Student: The target is a bacterial DUF1499 domain-containing protein: MGACPAAPKCVSSDENRPAHKVSPFEIVVPAAEAWRIVRSLVSDLPRTQIVTATSDYIHAECSSRIFGFIDDLELHLRASQGIIAVRSVARLGYSDLGVNRRRVERLRALLRGRGVIK

The starting minibinder is: NILGYSKEELLKLIQEAMKSLKARRKLIKVFEAKMEQLKKEGSKRARRFYRELKYVKRNVEKSLKRGEEEVEYEPDDAYLLLSILFGN

Structure prediction before any mutation:
Amino acid sequence: MGACPAAPKCVSSDENRPAHKVSPFEIVVPAAEAWRIVRSLVSDLPRTQIVTATSDYIHAECSSRIFGFIDDLELHLRASQGIIAVRSVARLGYSDLGVNRRRVERLRALLRGRGVIK
Amino acid sequence: NILGYSKEELLKLIQEAMKSLKARRKLIKVFEAKMEQLKKEGSKRARRFYRELKYVKRNVEKSLKRGEEEVEYEPDDAYLLLSILFGN
Repeated sequence: MGACPAAPKCVSSDENRPAHKVSPFEIVVPAAEAWRIVRSLVSDLPRTQIVTATSDYIHAECSSRIFGFIDDLELHLRASQGIIAVRSVARLGYSDLGVNRRRVERLRALLRGRGVIK
Repeated sequence: NILGYSKEELLKLIQEAMKSLKARRKLIKVFEAKMEQLKKEGSKRARRFYRELKYVKRNVEKSLKRGEEEVEYEPDDAYLLLSILFGN
């Protein structure tokens, strides 16, 4: 997954800068099971379309209904580390006012509720 | 402010645009006024926001053609739009 742009509209578990940093998802079930559940949950997110999915990578686009905003959500299964890395970024604007961090934390809550992650 | 709208008034107009085609037309006028201001400013940053706002305006115009009178309100969309309108 690519680095975040400098603008405050991106969070990533691969980032070290606090303004962009989120924790990765720490899986507590077999990696293949976690990945199937993650793919299902992402495909069910409101206004979210998976545009690329492989055995270890998902790219989804999250859109608005009337404004045409598109945010990119990326997930990378890192089975040897027991984590799923995550990045969420807005294509437009300078600041997202926390939108992408909230998206990641909503996904974390869903995965936790399914018993997939810590 | 833009066209006499404060940030709070614009947030309210954005909320109304989810359930009113009339409010969407008002919002388009706000976009047009801001785009004219950005065009006069002429900086690289202003040209980027002009392009972004032109894109948003086009999508709101398409929503008028579709006639969707009620769309579920998403506060996150309002935040992104305000970021573009005020350059934050």

Tutor: All structures and binding outcomes here are computed predictions, not measurements.

Student: How does Y55→I, in the binder's third helix, change binding?

Tutor: It erodes predicted binding. Y55 lies against target G68 and L92 and hydrogen-bonds to the G68 backbone. Isoleucine is shorter, lacks a hydroxyl and makes no lasting contact, so we keep tyrosine.

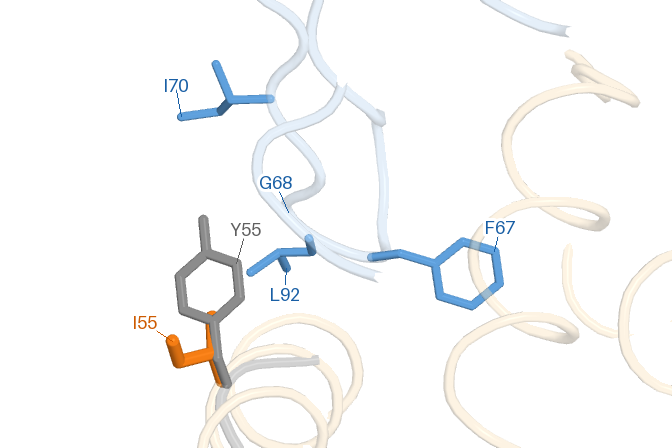
Y55→I near target F67, G68, I70 and L92, with the old side chain gray, the new one orange and target residues blue. In every panel, a dashed line is a polar contact in that particular model; the text follows the consensus of the predictions, so the two can differ.

Student: Is the variant with N59→D, L80→T and L81→T an upgrade or a downgrade?

Tutor: A large predicted downgrade, with no reliable bound structure. In the baseline, N59 touches target F67 and G68, while the fourth-helix leucines together cover target F67, F69 and D96. Adding charge and shrinking side chains beside those phenylalanines probably hurts, though no single change can be blamed.

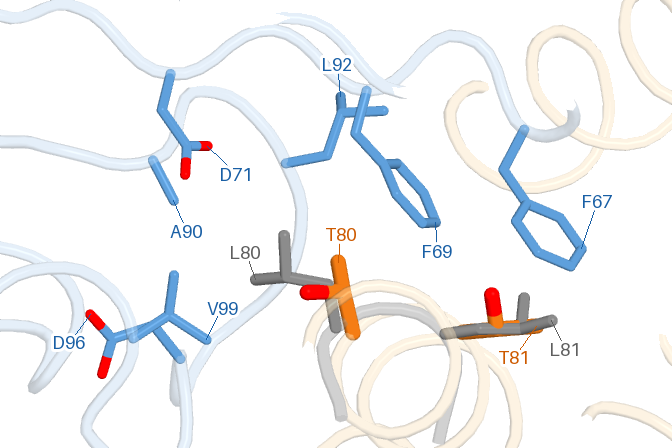
L80→T and L81→T near target F67, F69 and D96.

Student: Does I84→S gain affinity?

Tutor: No, it reduces predicted affinity. I84, in the fourth helix, rests on target F69, whereas serine only grazes target G93. Binder D76 also loses its salt bridge to target R106. A small polar group seems a poor partner for the F69 ring.

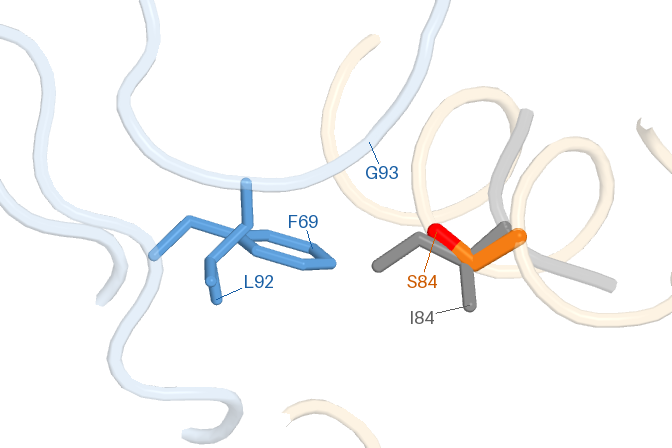
I84→S near target F69, L92 and G93.

Student: What's the verdict on L80→Q?

Tutor: Favorable: stronger predicted binding. Leucine touches target F69 and D96. Glutamine keeps the F69 contact, reaches target V99 and hydrogen-bonds to target D71. Its amide apparently satisfies a polar group beside the hydrophobic patch, which leucine cannot do. This becomes the baseline.

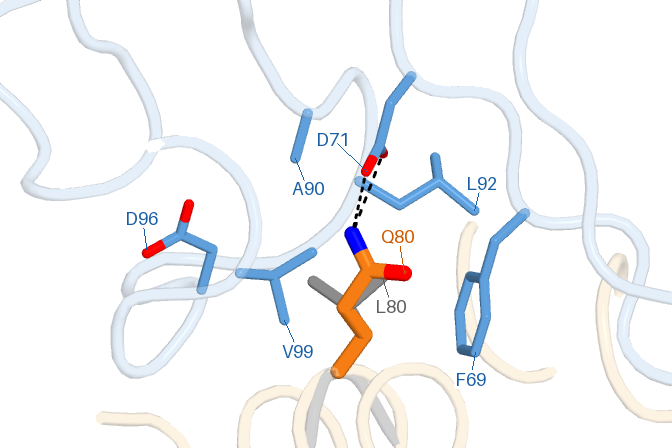
L80→Q near target F69, D71, D96 and V99.

Student: What do F49→M, D76→A and Q80→N do together?

Tutor: They weaken predicted binding. Methionine gives up F49's contact with target G93. Alanine touches target D96 and L97 but loses D76's salt bridge to target R102. The shorter asparagine still meets target F69 but misses D71 and V99. Any of these losses could contribute, and the baseline stands.

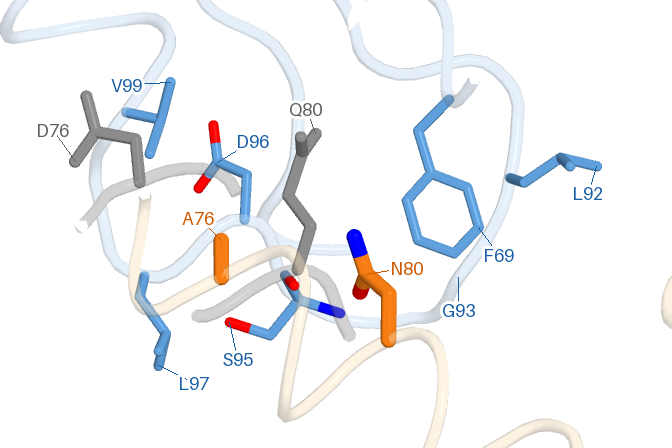
Q80→N and D76→A near target F69, D96, L97 and V99.

Student: Is combining N59→Y, V71→Q and Y79→M a step up or down?

Tutor: A long step down in the prediction, which finds no convincing way to dock it. In the baseline, N59 meets target F67 and G68, the loop residue V71 meets target R65 and I66, and Y79 meets target L97 and R102. With all these sites altered at once, the cause stays open.

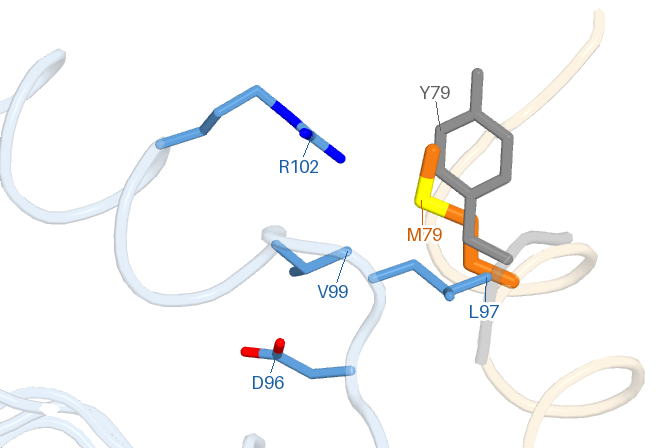
Y79→M near target L97, V99 and R102.

Student: Does V71→W improve affinity?

Tutor: No, predicted affinity falls. Tryptophan touches target R65 and I66 just as valine does, but binder E68 loses its salt bridge to R65. The bulky ring may disturb the binder's loop without adding a new partner. Valine stays.

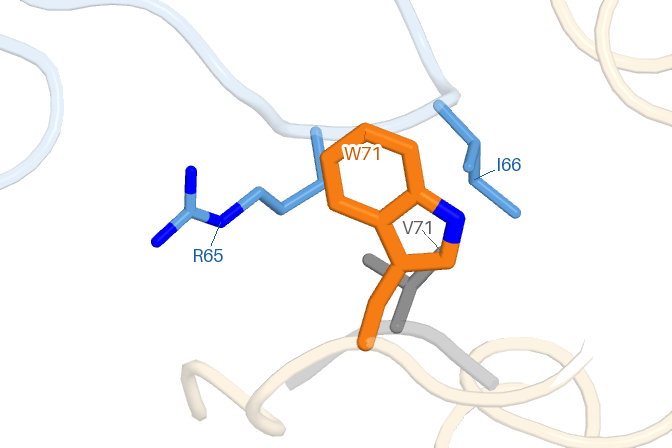
V71→W beside target R65 and I66.

Student: And the verdict on L11→F?

Tutor: Indifferent: no real change in predicted binding. Neither side chain at this first-helix position keeps contact with the target. Elsewhere, binder E72 gains a salt bridge to target R47, while binder R66 approaches the like-charged target R65. We keep leucine.

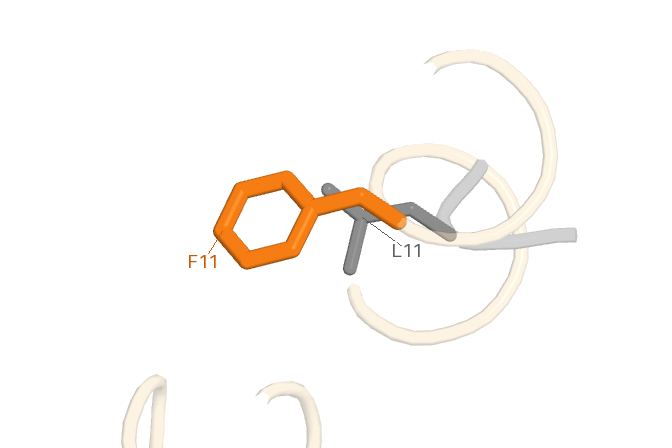
L11→F, with no target residue close enough to draw.

Student: How does E52→Y affect binding?

Tutor: It boosts predicted binding greatly. E52, in the third helix, touches target L92 and hydrogen-bonds to the G93 backbone. Tyrosine gives up that bond and lies against both residues, while binder R48 and F49 let go of G93. Glycine leaves its backbone exposed, so a flat ring probably covers this spot better than a carboxylate. This is the new baseline.

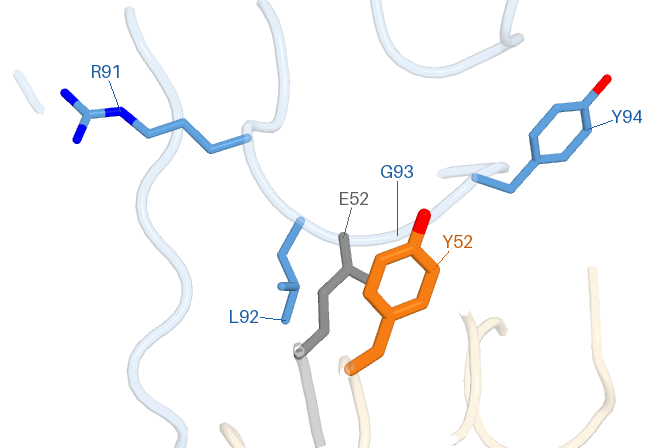
E52→Y against target R91, L92, G93 and Y94.

Student: Is the variant with A17→I, F49→G and E68→T an upgrade or a downgrade?

Tutor: A predicted downgrade. Isoleucine reaches target I66 and F67, where alanine only brushes I66, but binder M18 loses F67 and binder R24 loses I66, suggesting crowding. Glycine removes a faint contact with target Y94. Threonine drops the salt bridge to target R65, although binder E69 forms one instead. Their effects can't be separated, and none is kept.

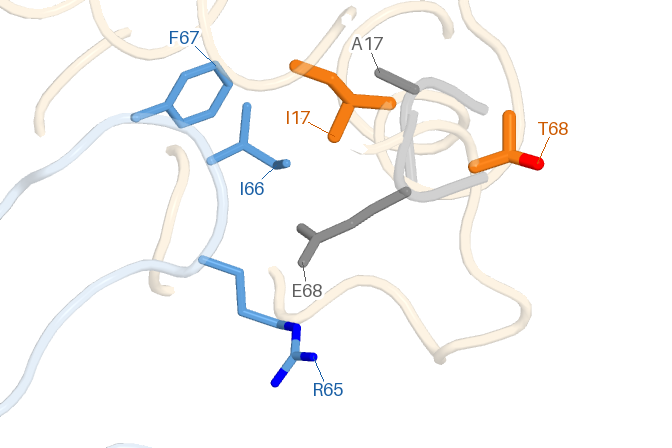
A17→I and E68→T near target R65, I66 and F67.

Student: Is R24→F a gain-of-affinity change?

Tutor: No, predicted affinity drops sharply, and no dependable complex emerges. R24, in the second helix, lies against target I66. Phenylalanine might seem a natural partner for isoleucine, but it may lack the reach, flexibility or charge needed here.

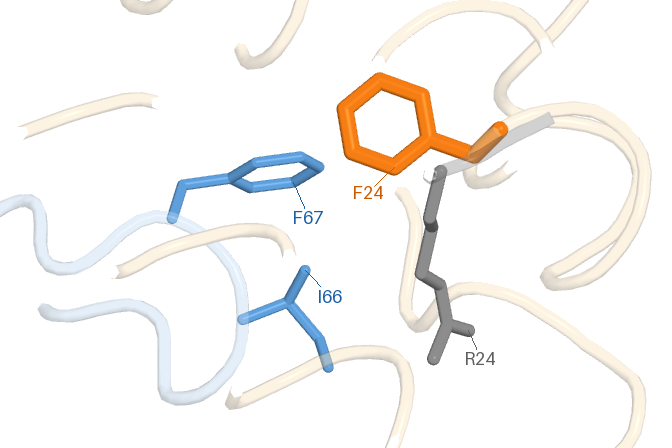
R24→F near target I66 and F67.

Student: What's the verdict on E74→V?

Tutor: Indifferent: predicted binding is about the same. E74, in the loop before the fourth helix, forms a salt bridge with target R47, and valine loses touch altogether. That pairing seems to contribute little, as is common for charges exposed to water. The baseline is unchanged.

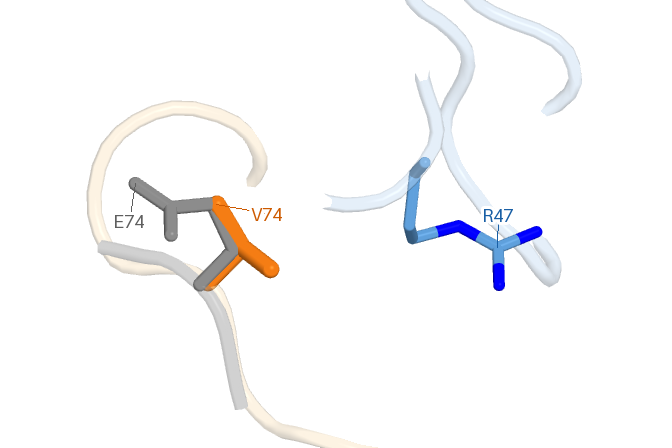
E74→V near target R47.

Student: How do M18→I, D76→Y and S83→Y change binding?

Tutor: They erode predicted binding severely. Isoleucine only skims target I66 and F67, which methionine contacts well. Y76 hydrogen-bonds to target D71 but forfeits the salt bridges to target R102 and R106. Y83 meets target L92 and G93 instead of S95 and L97. Binder V60 also loses its backbone hydrogen bond to target I66, so the new contacts seem to come at the expense of the overall fit.

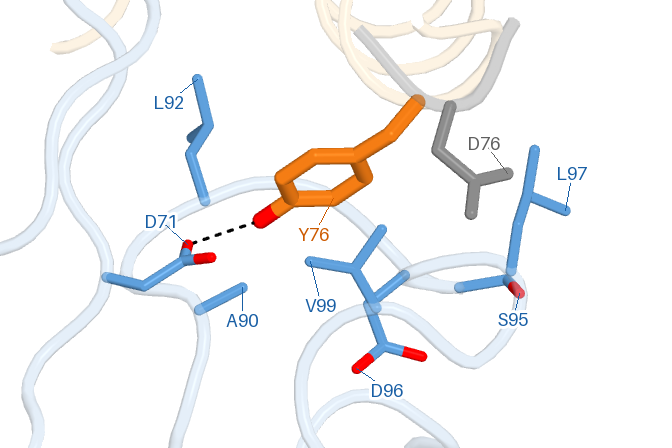
D76→Y near target D71, D96 and V99, with the old binder laid onto the new pose.

Student: Is Q80→F an upgrade or a downgrade?

Tutor: A large predicted downgrade. Phenylalanine touches target F69, G93 and D96 but cannot keep glutamine's hydrogen bond to target D71. Binder D77 also loses target S64, and binder S83 its bond to target S95. Since leucine also trails glutamine, this site appears to reward a slender side chain with a polar tip.

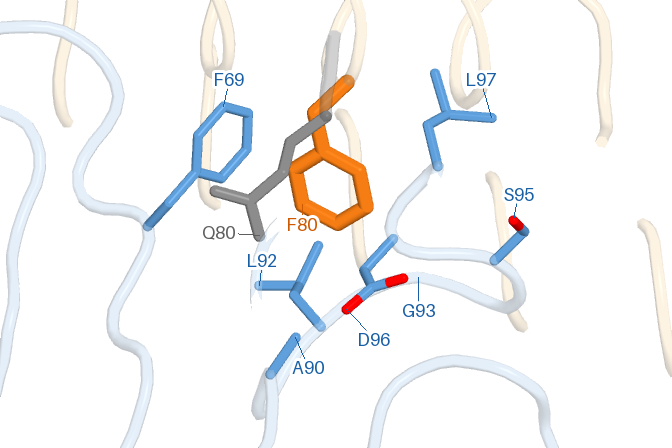
Q80→F near target F69, G93 and D96.

Student: Do Y55→Q, D76→Y and S83→Y together raise affinity?

Tutor: No, they cut predicted affinity sharply, and the binder shifts position. Glutamine loses Y55's hold on target G68 and L92. The new tyrosines again trade away the bonds to target R102, R106 and S95, and the backbone bond between binder V60 and target I66 goes too. That makes the tyrosine pair suspect, but it never appears without another change.

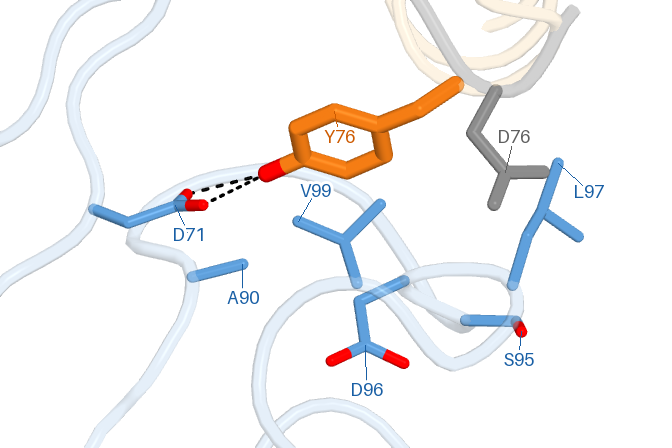
D76→Y near target D71, D96 and V99, with the earlier binder superimposed on the new pose.

Student: What's the verdict on R24→S?

Tutor: Very unfavorable: much weaker predicted binding, with no trustworthy binding mode. Serine is probably too short to reach target I66. Yet bulky phenylalanine fares badly too, and that contact alone hardly explains such large effects. Arginine may also help hold the binder's shape, so it stays.

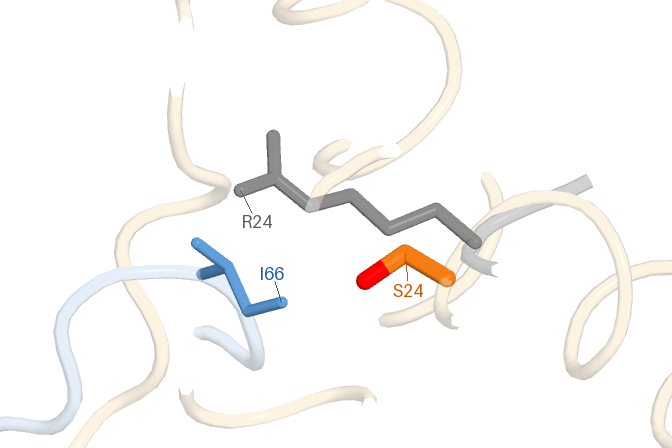
R24→S near target I66, with the variant laid onto the earlier design's pose.

Student: What do E74→N, S83→A and N88→Q do to binding?

Tutor: They boost predicted binding. Asparagine still touches target R47, without the salt bridge. Alanine keeps the contact with target L97 but loses serine's hydrogen bond to the S95 backbone. Q88, like N88, bonds backbone to backbone with target S95. Binder R66 and E69 settle against target R65, while binder M18 leaves target I66. These contacts don't clearly explain the gain or single out a change, and all are carried forward.

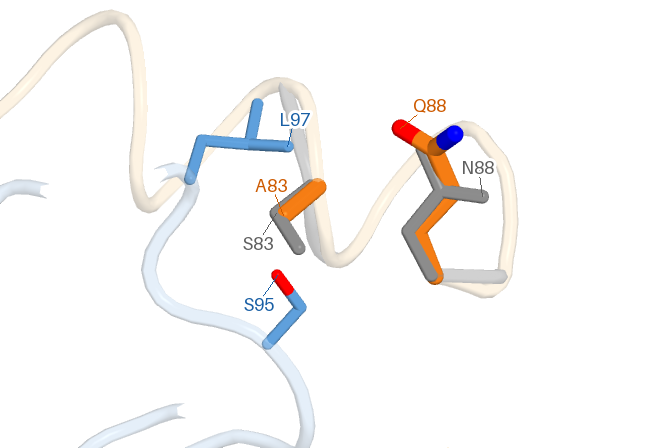
N88→Q and S83→A near target S95 and L97.

Student: Which design is best overall?

Tutor: That last variant, which carries E52→Y, E74→N, L80→Q, S83→A and N88→Q. It has a confidently modelled interface and is predicted to bind far better than the start: NILGYSKEELLKLIQEAMKSLKARRKLIKVFEAKMEQLKKEGSKRARRFYRYLKYVKRNVEKSLKRGEEEVEYNPDDAYQLLAILFGQ

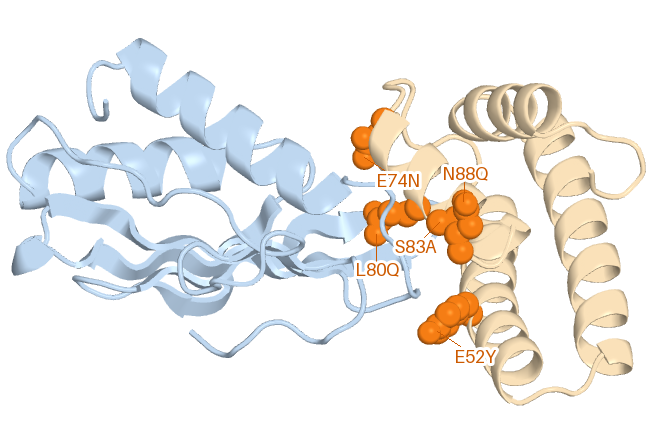
The final complex, with the target pale blue, the binder pale orange and side chains that differ from the start as orange spheres.

Student: So what does this target want from a binder?

Tutor: The predictions favor hydrophobic cover for target I66, F67 and F69, supplied by binder I14, M18, L27, V56, V60, L81 and I84, with arginine kept at binder position 24. They favor tyrosines at binder positions 52 and 55, against target L92, G93 and G68, and glutamine at 80, spanning target F69 and D71.

The best design also keeps binder D76 paired with target R102 and R106, and backbone bonds from binder V60 to target I66 and from binder Q88 to target S95, though their value is never isolated. The salt bridge to target R47 looks dispensable.

The predictions argue against aromatic bulk at binder positions 71 and 80, phenylalanine or serine at 24, isoleucine at 55 and serine at 84. They also disfavor paired tyrosines at 76 and 83, though only on evidence from combined changes.